The target is the flagellar protein FliT from Rhodospirillales, possibly just one domain of it.

Target sequence: MTNLAQVTESARDLRHKIRRGIEAAEKGDVIDLLPVQAEVDSLCAALAALPKDESDAVQSDVIGLVEELSTLSDKLNQGLVIIRNELKDLSERQRAVSAYGKAP

Starting nanobody, numbered sequentially like the target: QVQLQESGGGLVQAGGSLRLSCAASGSLFWLSKMGWYRQAPGKQRELLASISPSGRTKYADSVKDRFTISRDNAKNTVYLQINSLKPEDTAVYYCNSETLVGGFTFEDYWGQGTQVTVSS

The two are predicted to dock like this:
């Protein structure tokens, strides 16, 4: 069913989408990740089903894909950590201002 | 699901060397980011080295001149060569795999650890 040419093209198409996602995350732009998630799941299932010699043939494309997925995941998580830290700092400043503003 | 088994630890004199091995289960090992950690008694577990699927390596500053991580995808195995060992290197050494399990989800898998003891 799944053939090497289809898997190779899917991996390369997915890499393009992920690279645009990385750029969007860096700029704060919005992208639709639902199609990417489904395509990654489908690709992983197809890769697990390939014979070893065919799996070897697509290895560099798939390694690049997984490393780019890891980069995108890291950038999304870094954004969450930054936001959490900013909210914590704001809360601490608000508590300090409230205590200070109750001068006699 | 990934299972990891460390080996190669033991007792060694200061200045000596060991080669730690971590055998991994699974048909997609070549897609996993592999790492070595250690934990000494009373201390936090620390990252020593990692190696990406493409072979890019990273090292903690404390070990970068003495430790070398490598991988053999044909054998589903990652190695840590640990040279010029010091008593402060005494710890349990753990293998870690960061493996894609679906969509954008990466999960960490851990081995049981192998003891390295460095005598003065």
């Amino acid at each position: 069913m799944t053939n090497l040419a289809q898997v190779t093209e899917s991996a390369r198409d997915l890499r393009h989408k992920i690279r645009r996602g990385i750029e969007a995350a860096e700029k704060g732009d919005v992208i639709d990740l639902l199609p990417v998630q489904a395509e990654v799941d489908s690709l992983c299932a197809a890769l697990a089903a390939l014979p070893k010699d065919e799996s070897d043939a697509v290895q560099s494309d798939v390694i690049g894909l997984v490393e780019e997925l890891s980069t995108l995941s890291d950038k999304l998580n870094q954004g969450l950590v930054i936001i959490r830290n900013e909210l914590k700092d704001l809360s601490e400043r608000q508590r300090a201002v409230s205590a200070y503003g109750k001068a006699p | 699901q990934v299972q990891l088994q460390e080996s190669g630890g033991g007792l060694v004199q200061a200045g000596g060397s060991l080669r730690l091995s971590c055998a991994a289960s699974g048909s997609l090992f070549w897609l996993s980011k592999m790492g070595w950690y250690r934990q000494a008694p009373g201390k936090q577990r620390e990252l020593l080295a990692s190696i990406s699927p493409s072979g890019r390596t990273k090292y903690a500053d404390s070990v970068k001149d003495r430790f070398t991580i490598s991988r053999d995808n044909a054998k589903n195995t990652v190695y840590l060569q640990i040279n010029s060992l010091k008593p402060e290197d005494t710890a349990v050494y753990y293998c870690n795999s960061e493996t894609l399990v679906g969509g954008f989800t990466f999960e960490d898998y851990w081995g049981q650890g192998t003891q390295v003891t460095v005598s003065s």

All structures and binding outcomes here are computational predictions, not measurements.

## Mutant 1: S52T/L100E/F106W

S52T/L100E/F106W scores below the starting nanobody, our initial template. In that template, S52 of CDR2 hydrogen-bonds to the target's E67. In CDR3, L100 grazes the target's V40, C44, V66 and L69, while F106 rests against L69 and S70. Glutamate may be unwelcome beside such a nonpolar patch, but the mutant has no reliable pose to confirm this.

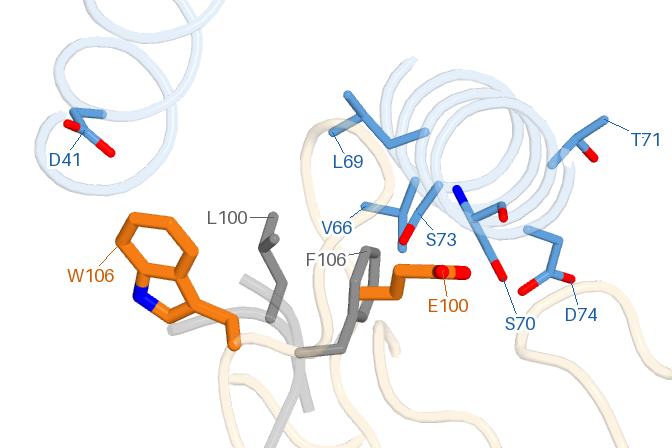
F106W and L100E overlaid on the template's pose near target V66, L69 and S70, with old side chains in gray, new ones in orange and target residues in blue. Here and below, any dashes link polar atoms that lie close in one sampled model; the text counts only contacts that most of the models share.

## Mutant 2: S52R/L100Y/F106L

The calculation disfavors S52R/L100Y/F106L. Arginine could in principle pair with the target's E67, but it is much longer than the serine it replaces. Meanwhile position 100 gains a ring and position 106 loses one. With the binding mode uncertain, these effects cannot be separated.

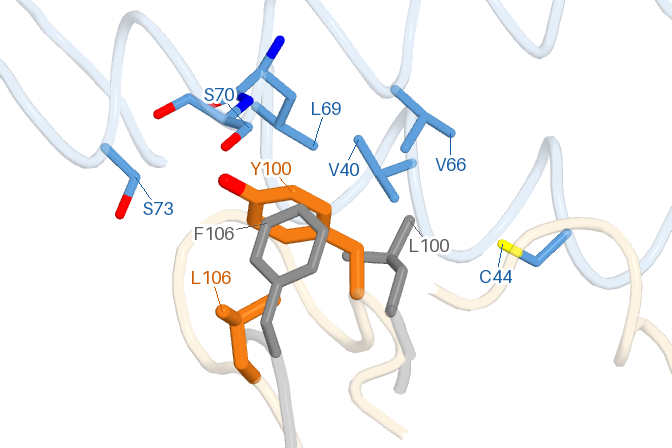
L100Y and F106L near target V40, C44, V66 and L69.

## Mutant 3: S52G/P53I/F104G

Predicted affinity is lower with S52G/P53I/F104G. The template's P53 lies against target I63 and E67, and its F104 covers L33, V36, Q37, L69 and L72. Adding two glycines and removing a proline may loosen both loops, although the model cannot place this mutant with confidence.

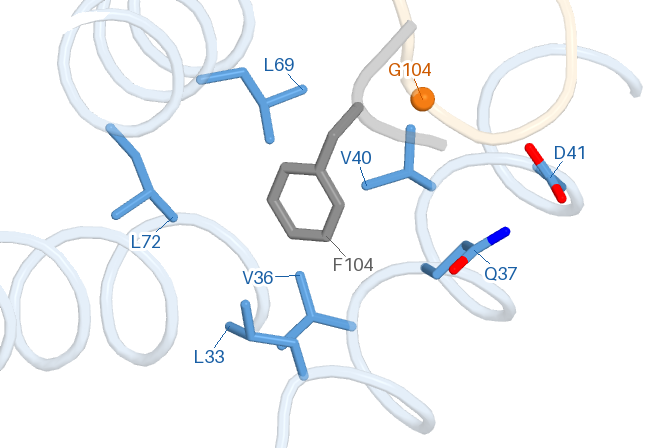
F104G overlaid on the template's pose near target L33, V36, Q37, L69 and L72.

## Mutant 4: G102L/F106L

G102L/F106L also scores below the template. G102, in CDR3, only brushes the target's D41, and leucine offers that carboxylate no polar partner. F106L removes the flat ring that lay on target L69 and S70. Either could matter, and no dependable pose emerges.

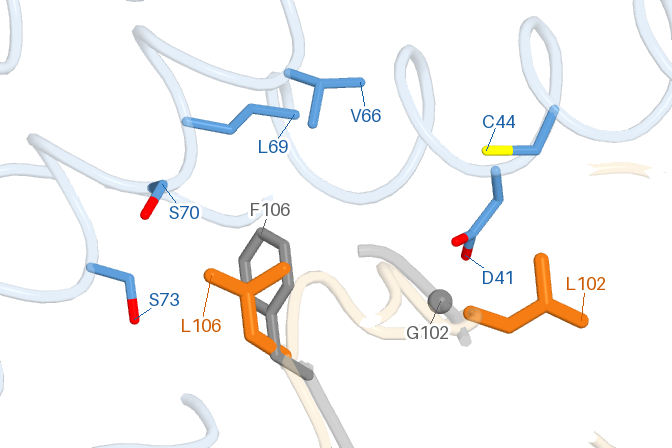
F106L and G102L near target D41, V66, L69 and S70.

## Mutant 5: S52N/G102L/F104R

S52N/G102L/F104R lowers predicted affinity. Asparagine can donate a hydrogen bond to target E67, but with a different reach from serine, and arginine puts a charge where F104 met mostly nonpolar target residues. The pose is too uncertain to show how either settles.

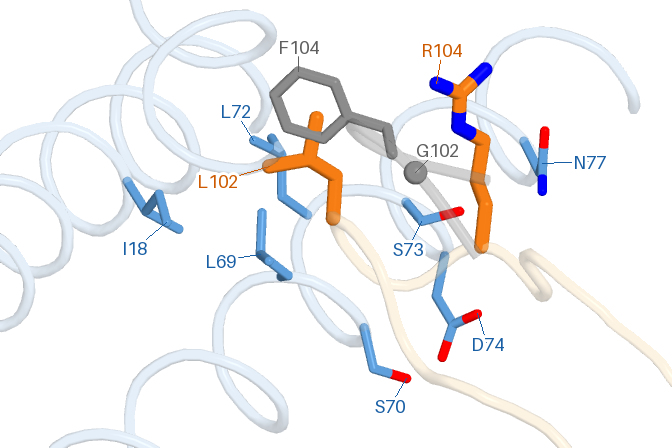
F104R and G102L overlaid on the template's pose near target L69, S73, D74 and N77.

## Mutant 6: L31I/S52Y/S54T

The template scores above L31I/S52Y/S54T. Its L31, in CDR1, nestles against target V62, I63 and V66, and its S54 hydrogen-bonds to E67 through both backbone and side chain. Isoleucine and threonine branch close to the backbone, and tyrosine is bulky, so crowding is plausible, though no trustworthy pose shows it.

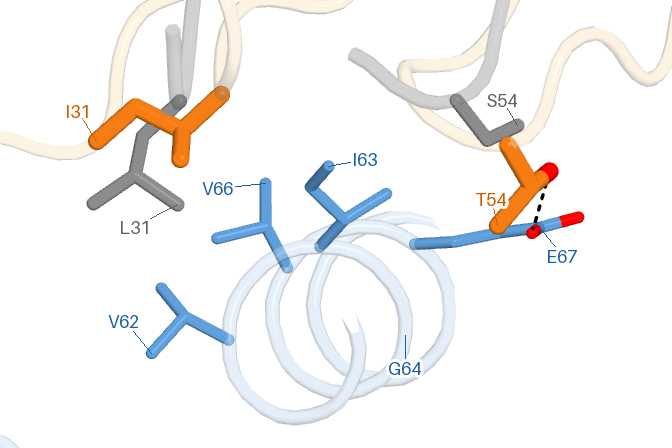
L31I and S54T near target V62, I63, V66 and E67.

## Mutant 7: S54N/G102N/F106L

S54N/G102N/F106L is disfavored by the calculation. The asparagines sit at positions facing the target's acidic E67 and D41, yet the complex is again poorly defined. Every mutant containing F106L has scored lower, which hints that the ring is useful, although other substitutions always come with it.

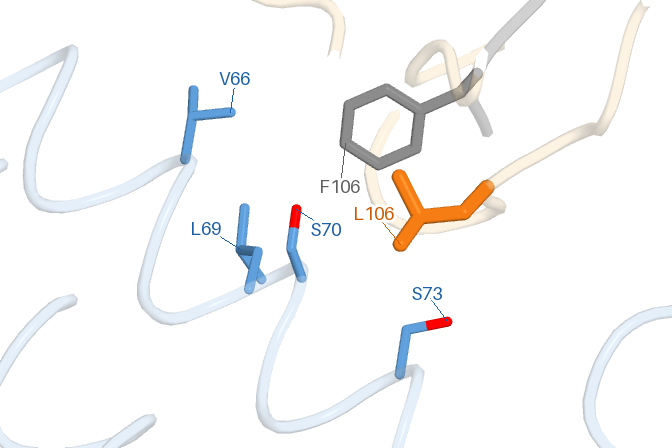
F106L near target V66, L69, S70 and S73.

## Mutant 8: W30Y/G102Y/T105L

Predicted affinity is higher with W30Y/G102Y/T105L, which becomes the template. In CDR1, Y30 keeps the tryptophan's contacts with target Q59 and I63 but gives up V62. Y102 lies against target Q37 and D41, where glycine hardly reached D41. Position 105 has no consistent contact before or after. The added surface at 102 is a possible explanation, but the three substitutions share the credit.

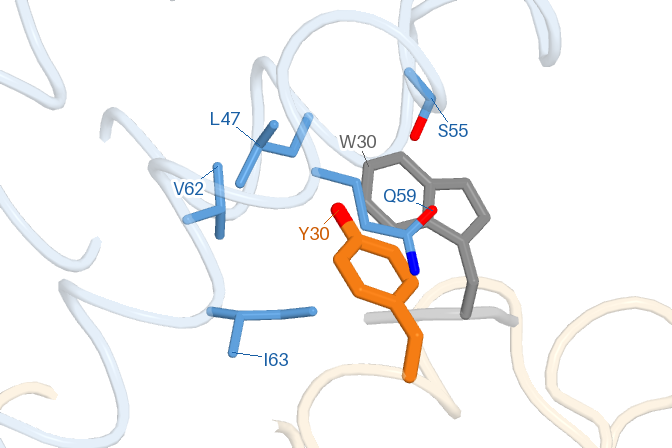
W30Y near target Q59, V62 and I63.

## Mutant 9: S54N/E107L/Y109G

S54N/E107L/Y109G scores far below the new template and has no convincing pose. S54N again replaces a serine that bonds to target E67. The binder's E107 and Y109 make no lasting contact with FliT, so any cost there would presumably come through the shape of CDR3.

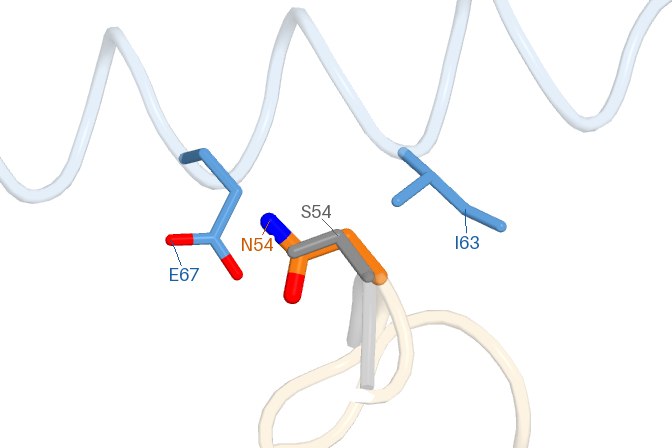
S54N near target I63 and E67.

## Mutant 10: P53F/S54A/L100M

The calculation strongly disfavors P53F/S54A/L100M. Alanine lacks the hydroxyl that S54 offers target E67, and phenylalanine replaces the compact proline beside I63. L100M alters a light contact with target V40, C44 and L69. Disruption of CDR2 is a reasonable guess, but the pose is unresolved.

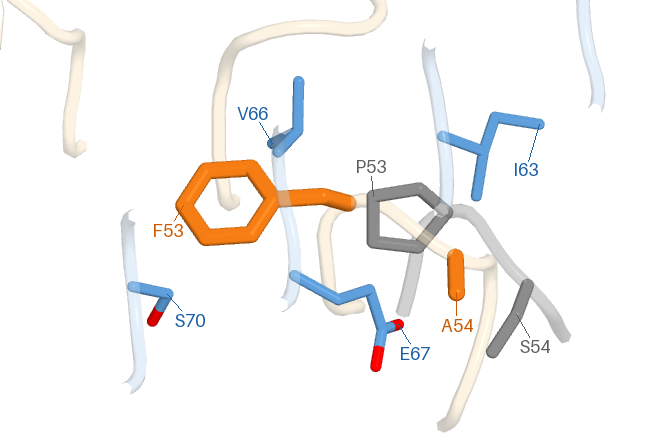
P53F and S54A near target I63, V66 and E67.

## Mutant 11: L28M/R56M/Y102A

L28M/R56M/Y102A leaves predicted affinity about the same, and the template stays. In CDR1, M28 settles against target L47 and A48, where leucine only skimmed C44 and L47. In CDR2, R56M loses a salt bridge to target E67, while A102 retains just a faint contact with D41. The gain may offset the losses, or all three may matter little.

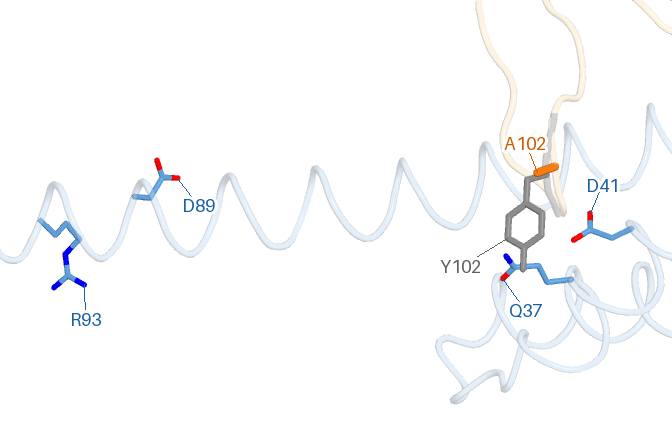
Y102A near target Q37 and D41.

## Mutant 12: E98R/F104T

E98R/F104T is favored by the calculation and is carried forward. E98, in CDR3, had no stable partner, whereas R98 forms a salt bridge with target D74 and a hydrogen bond to S70. T104 abandons the phenylalanine's contacts with target L33, V36, L69 and L72 and only grazes Q37.

Elsewhere, the binder's L28 gains contact with target C44, L100 with V40, and the G103 backbone bonds to Q37. A positive charge near an acidic residue makes chemical sense, but the smaller residue at 104 may also let the loop reseat.

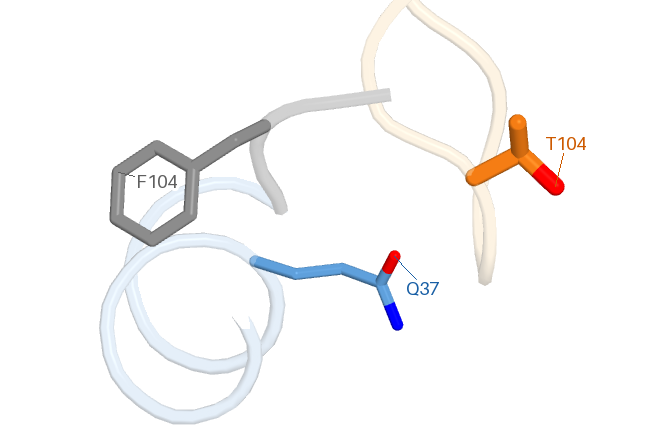
F104T near target Q37, with the old binder overlaid on the new pose.

## Mutant 13: L28F/T99S/V101A

L28F/T99S/V101A scores above the template and replaces it. F28 reaches target L47 and A48, a nonpolar spot suited to a ring, where leucine touched C44. The CDR3 substitutions change little directly: position 99 still has no regular partner, and 101 still brushes target D41. Between them, L100 moves from target V40 to V66. Since M28 reached the same spot without a net gain, the ring or the CDR3 adjustment may make the difference.

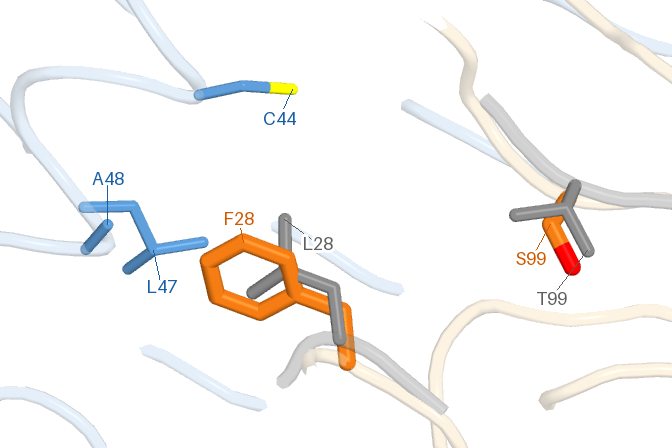
L28F and T99S, with target C44, L47 and A48.

## Mutant 14: Y30P/S52A

Predicted affinity is much lower with Y30P/S52A. P30 keeps contact with target Q59 but loses I63, and the neighboring L31 comes away from V66. A52 cannot make serine's hydrogen bond to target E67. Both CDR1 and CDR2 thus give up contacts on the same helix, which probably explains the size of the drop.

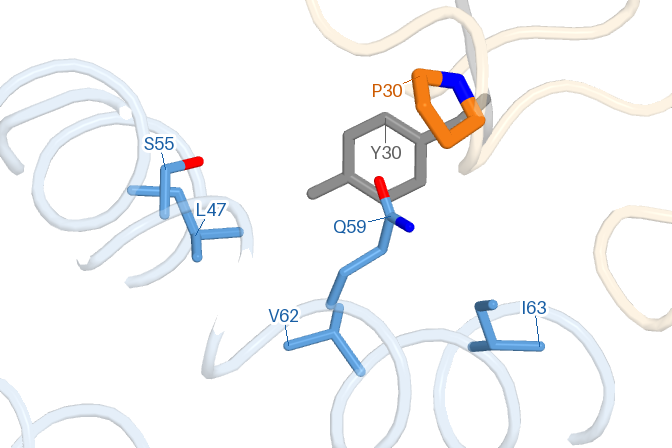
Y30P near target Q59, V62 and I63.

## Mutant 15: L100S/L105I

L100S/L105I scores far below the template. By now L105 lies against target Q37, V40 and L69, and isoleucine keeps only Q37, despite adding a backbone hydrogen bond to it. S100 loses the leucine's contact with target V66 and merely skims Q37, V40 and L69.

The binder's R98 also loses its current hydrogen bond to target S73, Y102 leaves D41, and F106 leaves V66. One or both leucines appear to hold the whole loop in place.

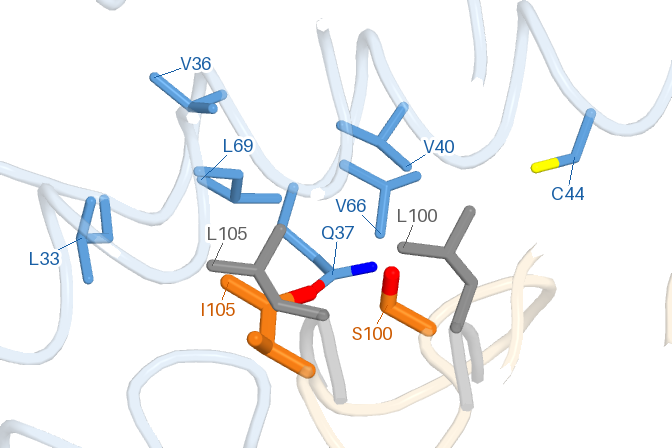
L105I and L100S near target Q37, V40, V66 and L69.

## Mutant 16: S52Y/Y102H

The calculation disfavors S52Y/Y102H. H102 lies against target D41 much as tyrosine did. Y52 still touches target E67, but without the hydrogen bond. That lost bond is the likelier cause, in keeping with the lower ranking of every mutant that replaces S52.

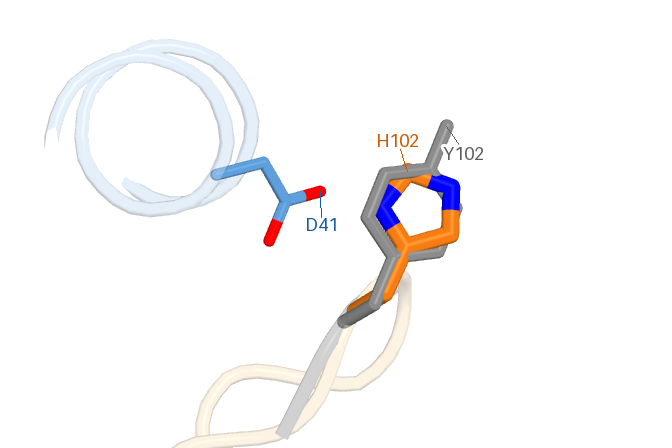
Y102H beside target D41.

## Mutant 17: P53D/Y102V

P53D/Y102V has much lower predicted affinity. The pose shifts, and D53 meets target Q59 instead of I63 and E67, while V102 touches D41 and C44. Y30 loses target Q59 and I63, and L31 trades I63 for Q59. New contacts from the binder's K33 to E67 and R98 to V66 do not compensate. Repulsion between the new aspartate and target E67 may drive the movement.

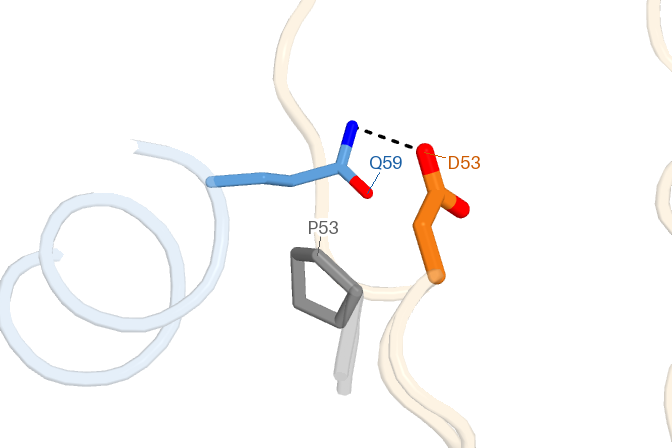
P53D near target Q59, with the old binder overlaid on the new pose.

## What FliT wants from a binder

The best design is mutant 13, which carries L28F/W30Y/E98R/T99S/V101A/G102Y/F104T/T105L. It scores far above the starting nanobody, and its interface is predicted with confidence.

Final sequence: QVQLQESGGGLVQAGGSLRLSCAASGSFFYLSKMGWYRQAPGKQRELLASISPSGRTKYADSVKDRFTISRDNAKNTVYLQINSLKPEDTAVYYCNSRSLAYGTLFEDYWGQGTQVTVSS

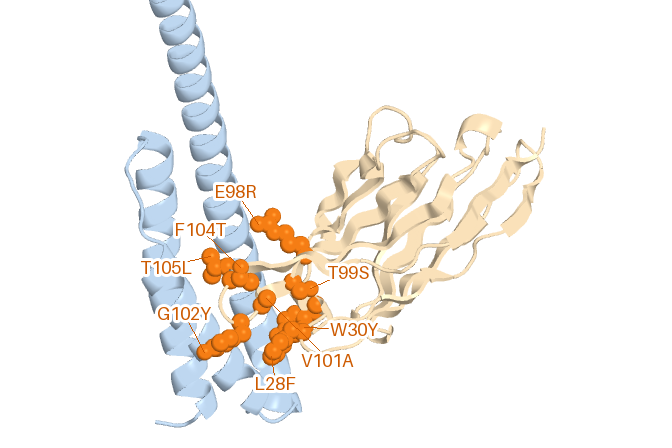
The final complex, with the target in pale blue, the binder in pale orange and side chains that differ from the start as orange spheres.

The predictions favor nonpolar side chains over the target's helices, with polar partners for its acidic residues. Because substitutions always came in groups, each single preference is an inference.

In CDR1, they favor F28 on target L47 and A48, an aromatic residue at 30 against Q59 and I63, and L31 on V62, I63 and V66. In CDR2, they favor keeping S52, P53 and S54, with the two small hydroxyls bonding to target E67 and the proline against I63.

In CDR3, they favor R98 for target D74 and S73, leucine at 100 for V66, leucine at 105 for Q37, V40 and L69, and F106 across V66, L69, S70 and S73. The G103 backbone bonds to target Q37 and D41. Y102 also lies on D41, though alanine is tolerated there in one combination, and position 104 does not need its original ring.

The predictions argue against replacing any of the three CDR2 residues, especially with an acid near target E67. They also disfavor combinations that put proline at 30, a polar residue at 100, isoleucine at 105 or leucine at 106.